Questions and answers on a minibinder for a sugar hydrolase domain

The target is a 3-keto-disaccharide hydrolase domain-containing protein from Bacteroidota, possibly one domain of a longer chain. The binder is a 70-residue minibinder. Nothing here comes from an assay: the structures are computed, and a prediction model's view of the interface decides each outcome.

Target sequence: MILKKVFKKMSVLQVIDMVNSSIMKGDRVFANLRISLPILVFLGTINLCAQSKVETISLFDGVSMDGWKVLKDSNSKYWKVLDSTLVGGDNKVKIHENTYLYTVDEYEDFEFSGLFKITGDHKTGLINSGIQYRSSIKDGHIIGYQADIGKGYWGDIYDEHRRGKLVSGDLKTLKNILNENGWNSYLVRCIGNTHELYINGVKTAYYKENDANIPSKGVIGIQLHSGGKAKVEFKHLTVTPL

Starting design: MKKEFVVLMAEMLKNSKGEKLPTIGAHEIGTPLFVRFYNVKESLYEKVKDHINAIIEEDEKGKLKLLSLN

Structure prediction before any mutation:
């Protein structure tokens, strides 16, 4: 019902094209958003949600990697902050092993939101990334769910280092809404045993965890997958405990 | 500075405690940003829940108001 009403006047593709065109032509508008958004989030979230039962927490300050740990210290070389963007890789060097950043805090029921962009030369190997959630660190490995990013994997839910692929993303819907080499938004919702993924505001995956032995609380992380000469970029990262 | 959004979704989000939160999901016009507005005023939620693609405005204090239903 809601998604069909969203496109009553404009298709999702038309909205995304409008947004992407504004970004491509309006670095000034996007730059103003970068400058204004951190200020408004800092000042506004402190002051303006007096009646809110929930509080959105910023996971990225735009200037540092404070609040994030790198899974393996030698892989810190892949991660940097540039232009208010958390960047993994550089499009120049192959990624020799999976590398992760993960949060200090754990989250159980939440909505995670963020912008991502992934680029790279597919002739050099796999160009892939993902958002870890409800994940644990054990013996130098991150174990848990991943909302996938990359050609062939868009919107999939994986259980990294445990059960593998749990759900395929809705490729038909994704074909119409995804900016494959541009900025997209991810929303990852976990409430109880229910998982929902949204890309660019459109639901692309649903999963219900029926195995009580699988943890429902853990860190949030971001992955740069081993393979080709990839670069992944993240910004406007937030979590809202629910 | 005021921001304008195209409403893409409206839902009564049920949190882990079973509480229903009137919630709006919207794209900020001129950016790729998809945002969630939690626990919005019921009067705003009721106006937009059947009028997806409504335009709403957020002021500098985070207060939302309806600009257009189409």
């Amino acid at each position: 019902m809601i998604l069909k009403k969203v496109f009553k006047k404009m298709s999702v593709l038309q909205v995304i094209d409008m947004v992407n065109s504004s970004i491509m032509k309006g670095d000034r508008v996007f730059a103003n958003l970068r400058i204004s958004l951190p200020i408004l989030v800092f000042l506004g979230t402190i002051n303006l949600c007096a009646q809110s039962k929930v509080e959105t927490i910023s996971l990225f300050d735009g200037v540092s990697m404070d609040g994030w740990k790198v899974l393996k210290d030698s892989n810190s070389k892949y991660w940097k902050v540039l232009d208010s963007t958390l960047v993994g890789g550089d499009n120049k060097v192959k990624i020799h092993e999976n590398t992760y950043l993960y949060t200090v805090d754990e989250y159980e029921d939440f909505e995670f939101s963020g912008l991502f962009k992934i680029t790279g030369d597919h002739k050099t190997g796999l160009i892939n990334s993902g958002i870890q959630y409800r994940s644990s660190i054990k013996d130098g490995h991150i174990i848990g769910y991943q909302a996938d990013i990359g050609k062939g994997y868009w919107g999939d839910i994986y259980d990294e280092h445990r059960r593998g692929k749990l759900v395929s993303g809705d490729l038909k819907t994704l074909k119409n809404i995804l900016n494959e080499n541009g900025w997209n938004s991810y929303l990852v919702r976990c409430i109880g045993n229910t998982h929902e993924l949204y890309i660019n505001g459109v639901k692309t995956a649903y999963y219900k965890e029926n195995d009580a032995n699988i943890p429902s609380k853990g860190v949030i992380g971001i992955q740069l997958h081993s393979g080709g000469k990839a670069k992944v970029e993240f910004k406007h990262l937030t979590v809202t405990p629910l | 500075m005021k921001k304008e959004f195209v409403v893409l979704m409206a839902e009564m989000l049920k949190n882990s405690k079973g509480e229903k939160l009137p919630t709006i999901g919207a794209h900020e016009i001129g950016t790729p940003l998809f945002v969630r507005f939690y626990n919005v005023k019921e009067s705003l939620y009721e106006k937009v829940k059947d009028h997806i693609n409504a335009i709403i405005e957020e002021d500098e204090k985070g207060k939302l108001k309806l600009l257009s239903l189409n």

How does the starting design sit on the target? In the predicted pose, the binder's first strand runs along one side of the site. There its M9 rests on the target's Y198, its E11 pairs with the target's R189 while lying near the like-charged E111, and its L13 covers the target's R189, I191 and L242. N15 also touches L242, and S16, in the loop that follows, hydrogen-bonds to the backbone of L242. A second loop brings the binder's P32 and L33 against the target's L115, with W183 and H236 close by. On the third strand, R36 forms a salt bridge with the target's E111 and lies along L187. Just beyond it, Y38 packs against the target's V54, E111 and T240 and hydrogen-bonds to E111. Each design below mutates the current template, which is replaced only when a design is predicted to be better.

1. Categorise E11S/Y38W: affinity-enhancing, affinity-reducing, or affinity-neutral.
Result: Affinity-reducing, by a large predicted margin, so the template stays. In the template, the binder's E11 pairs with the target's R189, and its Y38 packs on V54, E111 and T240 with a hydrogen bond to E111. The model finds no reliable placement for the mutant, so its new contacts cannot be read. A likely reason is that serine has no charge to offer R189, but the tryptophan may contribute too, and the pair does not separate them.

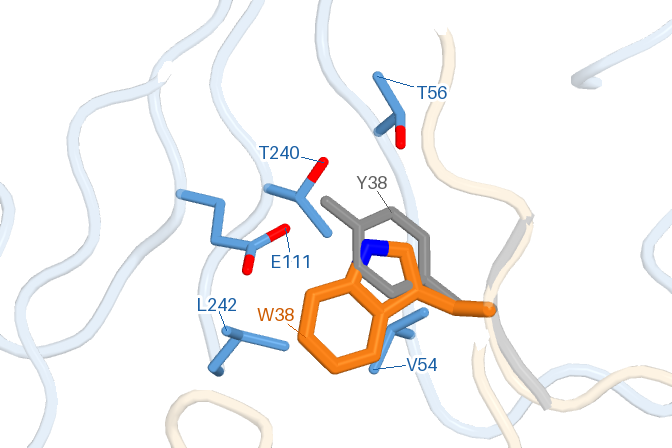
Close-up of Y38W laid onto the earlier design's pose, with the old side chain gray, the new one orange and the target's V54, T56, E111, T240 and L242 blue. Only one of the repeated predictions is pictured each time, with dashes for its possible hydrogen bonds; only those that persist from model to model count as bonds in the text.

2. Hypothetically, would N15G/Y38E make this binder worse at binding the target, or better?
Result: Worse, and by a large margin in the prediction; the template is unchanged. The binder's N15 packs on the target's L242 from the first strand, and glycine has no side chain to do that. Y38 sits beside the target's E111, where a glutamate probably adds repulsion between like charges. The model gives no trustworthy pose, and the two mutations cannot be told apart.

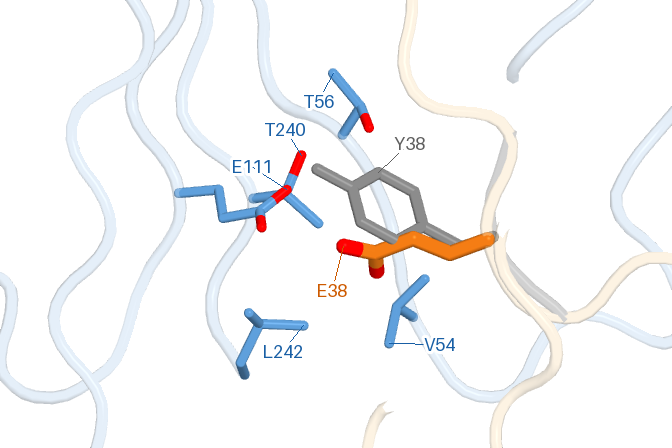
Close-up of Y38E laid onto the earlier design's pose, with the target's V54, T56, E111, T240 and L242.

3. Does L21A/H27F leave binding intact?
Result: No, it is predicted to impair binding severely, and the template is kept. Both residues are on the binder's second strand. L21 only grazes the target's V54 and L242, while H27 packs on V15. Phenylalanine could in principle still pack on a valine, so these modest contacts do not explain so large a loss. The mutant has no dependable pose that would show more.

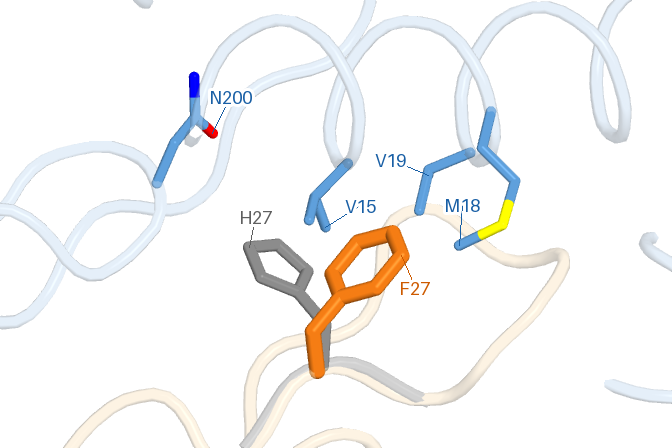
Close-up of H27F laid onto the earlier design's pose, with the target's V15, M18, V19 and N200.

4. Is E28L/N39I expected to increase the affinity of the binder for the target?
Result: No; a large decrease is expected, and the template stands. The binder's E28, on the second strand, lightly touches the target's L33, and its N39, in the loop after the third strand, lightly touches S52 and K53. Both mutations swap a polar side chain for a greasy one. That may suit an exposed edge poorly, but the old contacts are slight and the new pose is too uncertain to confirm it.

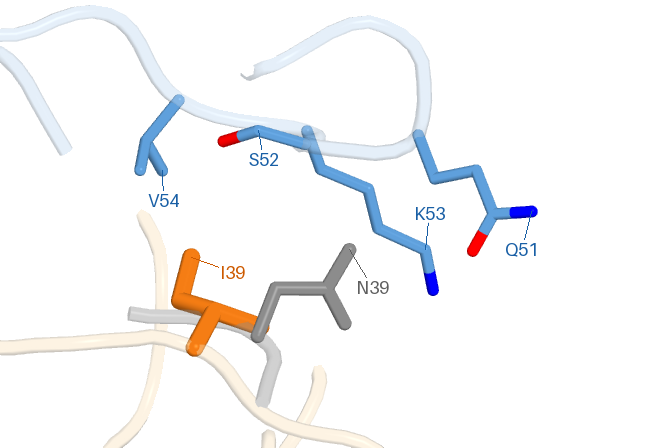
Close-up of N39I laid onto the earlier design's pose, with the target's Q51, S52, K53 and V54.

5. Say whether E11I/R36N hurts or helps the binder's binding to the target.
Result: Hurts, with a large predicted drop; the template does not change. These two binder residues carry opposite charges and face oppositely charged partners: E11 pairs with the target's R189, and R36 with the target's E111. Isoleucine and asparagine are both uncharged, so both salt bridges are presumably lost together. The model no longer places the binder with confidence, and the share of each mutation is unknown.

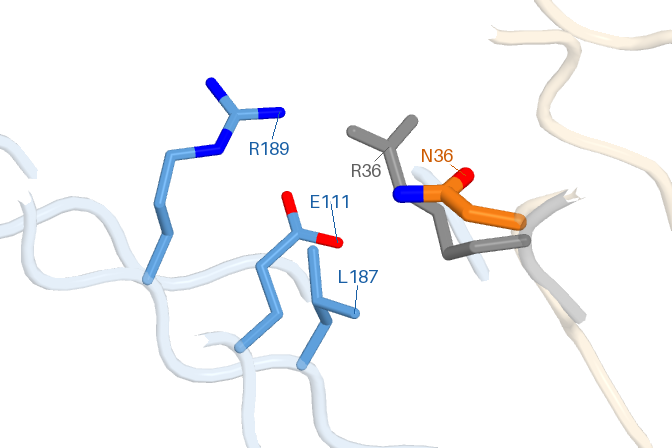
Close-up of R36N laid onto the earlier design's pose, with the target's E111, L187 and R189.

6. Categorise Y38L/E60K: affinity-enhancing, affinity-reducing, or affinity-neutral.
Result: Affinity-reducing, and strongly so by prediction, leaving the template in place. The binder's E60 lies in a loop with no steady contact to the target. Y38 has much more to lose: leucine is greasy enough to sit near V54, but it cannot hydrogen-bond to the target's E111. That is a plausible cause, though E60K is not ruled out and no clear pose emerges.

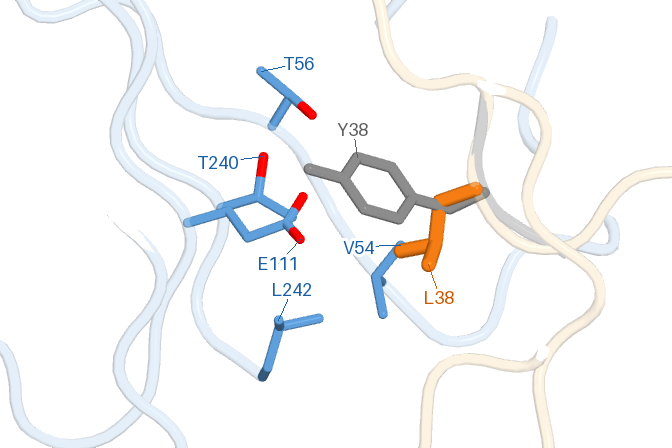
Close-up of Y38L laid onto the earlier design's pose, with the target's V54, T56, E111, T240 and L242.

7. Hypothetically, would K61E make this binder worse at binding the target, or better?
Result: Better, according to the prediction, and K61E is carried into the template. Position 61 is in a binder loop and has no steady contact with the target as lysine or as glutamate. The binder shifts slightly, and its T31 stops packing on the target's L33. Nothing in these contacts accounts for the gain, so the charge reversal acts in some way they do not show.

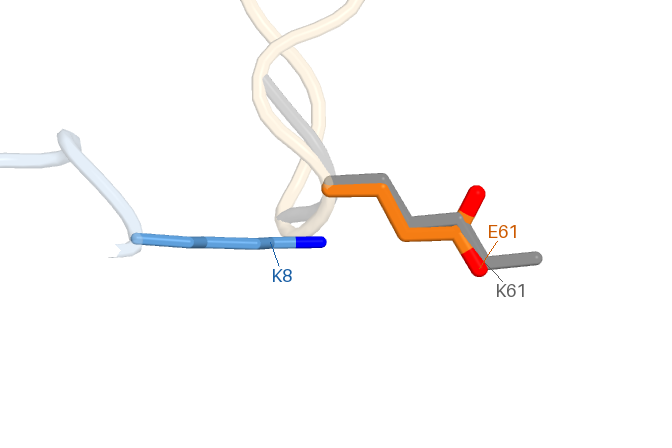
Close-up of K61E with the old binder laid onto the new pose, and the target's K8.

8. Does E19Q/N39Y leave binding intact?
Result: No, it is predicted to impair binding by a wide margin, and the template with K61E remains. The binder's E19, at the start of the second strand, brushes the target's S52 and K53, and N39 brushes K53. Glutamine removes a negative charge near that lysine, and tyrosine is far bulkier than asparagine. Either could matter, but the mutant's pose is unreliable and the contacts being replaced are small.

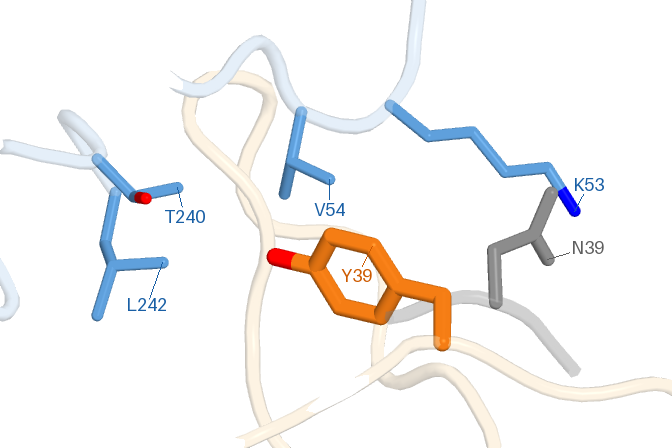
Close-up of N39Y laid onto the earlier design's pose, with the target's K53, V54, T240 and L242.

9. Is K20E expected to increase the affinity of the binder for the target?
Result: No; a decrease is expected, and the template is retained. The binder's K20, on the second strand, has no steady contact with the target. After the mutation the binder shifts, and the backbone of residue 20 hydrogen-bonds to the target's K53. An added hydrogen bond would not by itself predict a loss, so the contacts leave this result unexplained.

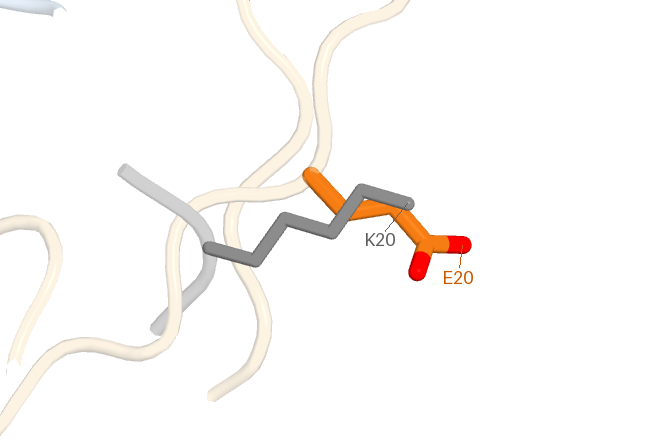
Close-up of K20E, with no target residue close enough to be drawn.

10. Say whether V35N/Y38H hurts or helps the binder's binding to the target.
Result: Hurts, and the predicted loss is large; the template is unchanged. The binder's H38 keeps what Y38 had, packing on the target's V54, E111 and T240 and hydrogen-bonding to E111. Position 35, on the third strand, has no steady target contact before or after. The losses are elsewhere: as the binder shifts, L13 leaves the target's L242 and S16 gives up its hydrogen bonds there, gaining one to D109. The weakened hold on L242 may be part of the reason, but neither mutation can be singled out.

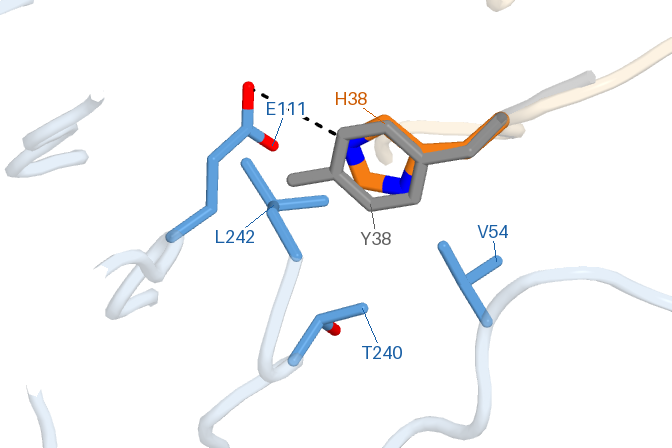
Close-up of Y38H with the old binder laid onto the new pose, and the target's V54, E111, T240 and L242.

11. Categorise P32F: affinity-enhancing, affinity-reducing, or affinity-neutral.
Result: Affinity-reducing, as predicted, so the template keeps its proline. The binder's P32 sits in the loop before the third strand and packs on the target's L115 and W183. Phenylalanine still packs on W183 but loses L115, and the binder settles in a different pose. The larger ring probably does not fit the space that proline fills.

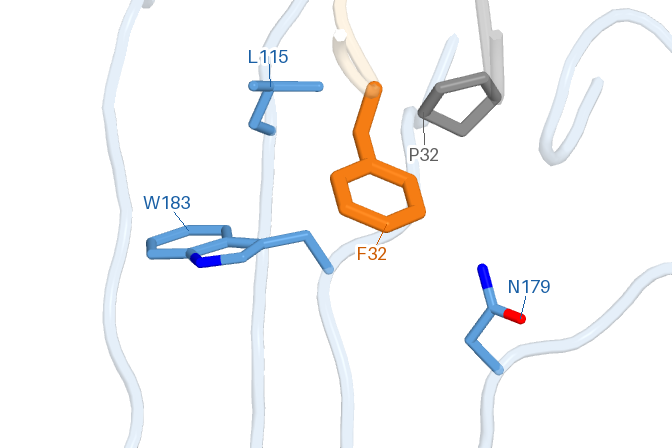
Close-up of P32F, with the target's L115, N179 and W183.

12. Hypothetically, would R36M make this binder worse at binding the target, or better?
Result: Worse, with a large predicted loss from this single mutation, and the template stands. The binder's R36 forms a salt bridge with the target's E111 and packs on L187, despite lying near the like-charged R189. Methionine could still offer a greasy surface to L187 but has no charge for E111. The missing charge is the likely cause, although the model offers no firm pose for the mutant.

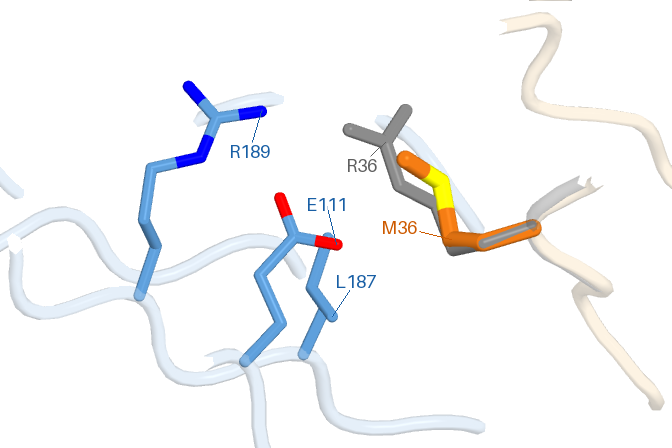
Close-up of R36M laid onto the earlier design's pose, with the target's E111, L187 and R189.

13. Does V35S/Y38F leave binding intact?
Result: No, binding is predicted to be badly impaired, and the template does not change. Phenylalanine keeps the aromatic ring of the binder's Y38 but lacks the hydroxyl, so it cannot make a side-chain hydrogen bond to the target's E111. That loss may contribute. So may V35S, which puts a small polar residue on the third strand where valine has no steady target contact. The mutant's pose is not clear enough to decide.

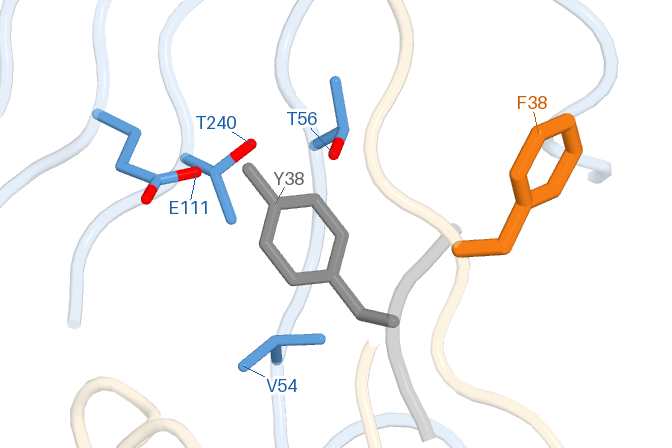
Close-up of Y38F laid onto the earlier design's pose, with the target's V54, T56, E111 and T240.

14. Is L8I/K20E expected to increase the affinity of the binder for the target?
Result: Yes, an increase is expected, and both mutations join K61E in the template. The binder's L8, on the first strand, only grazes the target's N200 and G201, whereas I8 packs on G201. E20 has no steady contact, and L21 loses its packing on V54 as the binder shifts. Since K20E alone is predicted to be worse than this same template, the gain seems to depend on L8I, perhaps through the closer fit at G201.

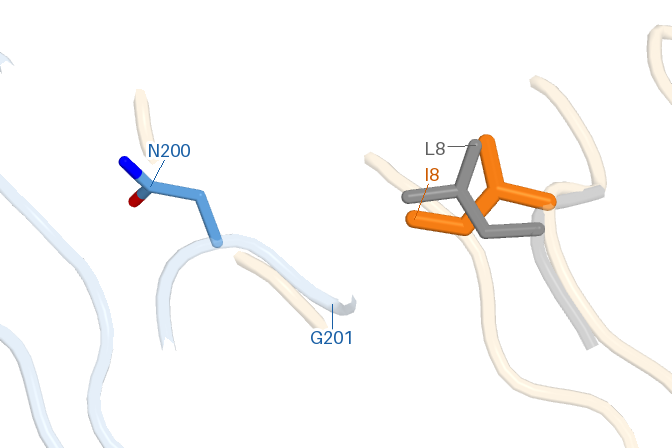
Close-up of L8I, with the target's N200 and G201.

15. Say whether I8Q/L21H hurts or helps the binder's binding to the target.
Result: Helps, by prediction, and the template takes on both mutations. The binder's I8 packs on the target's G201, while Q8 hydrogen-bonds to the backbone of N200. On the second strand, L21 merely skims S52, V54 and L242, but H21 packs on V54. Elsewhere, N39 gains a hydrogen bond to the backbone of V54, S16 exchanges its contacts with D109 and the L242 backbone for a hydrogen bond to D109, and E11 no longer lies close to E111. Polar side chains seem to suit these edges, though the two mutations are not tested apart.

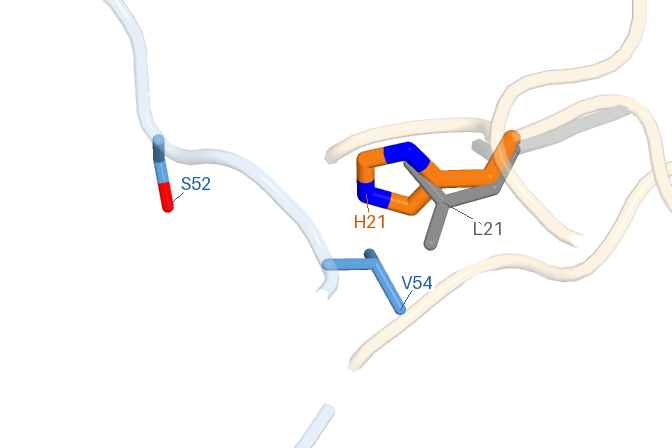
Close-up of L21H with the old binder laid onto the new pose, and the target's S52 and V54.

16. Categorise E11N/L33E: affinity-enhancing, affinity-reducing, or affinity-neutral.
Result: Affinity-reducing, with a large predicted effect, and the template is kept. The binder's E11 holds a salt bridge with the target's R189, which uncharged asparagine cannot make. L33, in the loop before the third strand, packs on L115 and H236, and glutamate would place a charge against that greasy leucine. Both changes look unfavorable, but no solid pose shows which matters more.

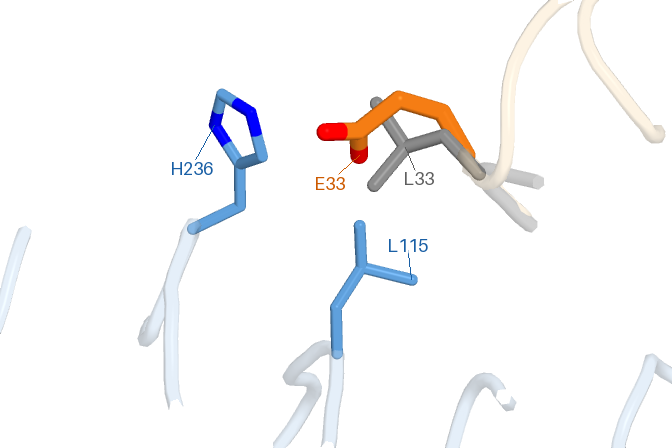
Close-up of L33E laid onto the earlier design's pose, with the target's L115 and H236.

17. Hypothetically, would E11N/L33F make this binder worse at binding the target, or better?
Result: Worse, again by a large predicted margin, so the template stays as it is. N11 has no steady contact with the target, so the salt bridge to R189 is gone. F33 still packs on L115 but loses H236. The binder also shifts, taking its L13 off L242 and its P32 off W183. The lost charge pair and the looser packing both fit the result, and their shares cannot be separated.

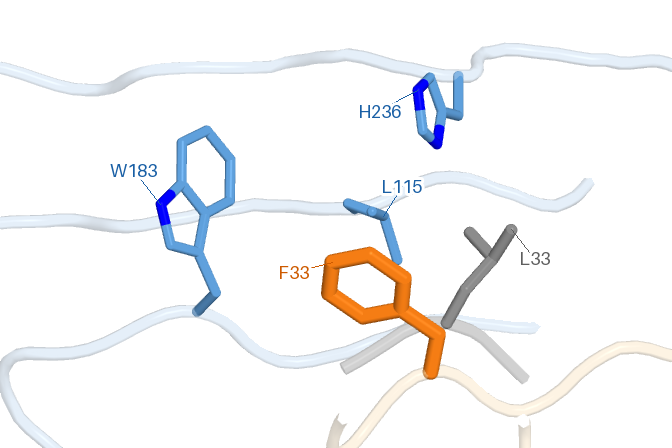
Close-up of L33F, with the target's L115, W183 and H236.

Which design is best overall? It is the template reached with I8Q/L21H, which differs from the starting design by L8Q, K20E, L21H and K61E. It is predicted to be far better than the start, with a confident interface.

Final design: MKKEFVVQMAEMLKNSKGEEHPTIGAHEIGTPLFVRFYNVKESLYEKVKDHINAIIEEDEEGKLKLLSLN

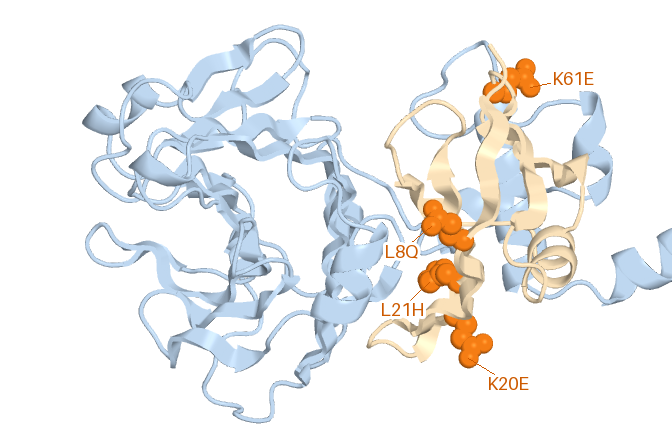
The whole final complex, with the target pale blue, the binder pale orange and the side chains that differ from the start shown as orange spheres.

What does this target want from a binder? The predictions favor a charged pair at the center: a positive side chain at binder position 36 for the target's E111, and a negative one at position 11 for R189. R36M fails alone. Every replacement of E11 also fails, though always alongside another mutation.

At position 38 they favor tyrosine, which combines an aromatic ring with a hydrogen bond to E111. Tryptophan, glutamate, leucine, histidine and phenylalanine all do badly there, but each comes with a partner mutation, and histidine keeps the same contacts, so the contacts are not the whole story.

Around the target's L115, W183 and H236, the compact greasy pair P32 and L33 is favored. A bulkier ring at 32 is predicted to cost affinity, and neither a charge nor a larger ring at 33 succeeds, both tried together with E11N. L13 and N15 cover L242 and seem worth keeping, though L13 is never mutated and N15 only once, in a pair.

At the edges, polar side chains look useful: glutamine at 8 for the backbone of N200, histidine at 21 against V54, and asparagine at 39 for the backbone of V54. K20E helps only in company, and K61E helps without a visible contact, so neither supports a general rule. The main things to avoid are removing the charges that face E111 and R189, and crowding the proline-leucine loop.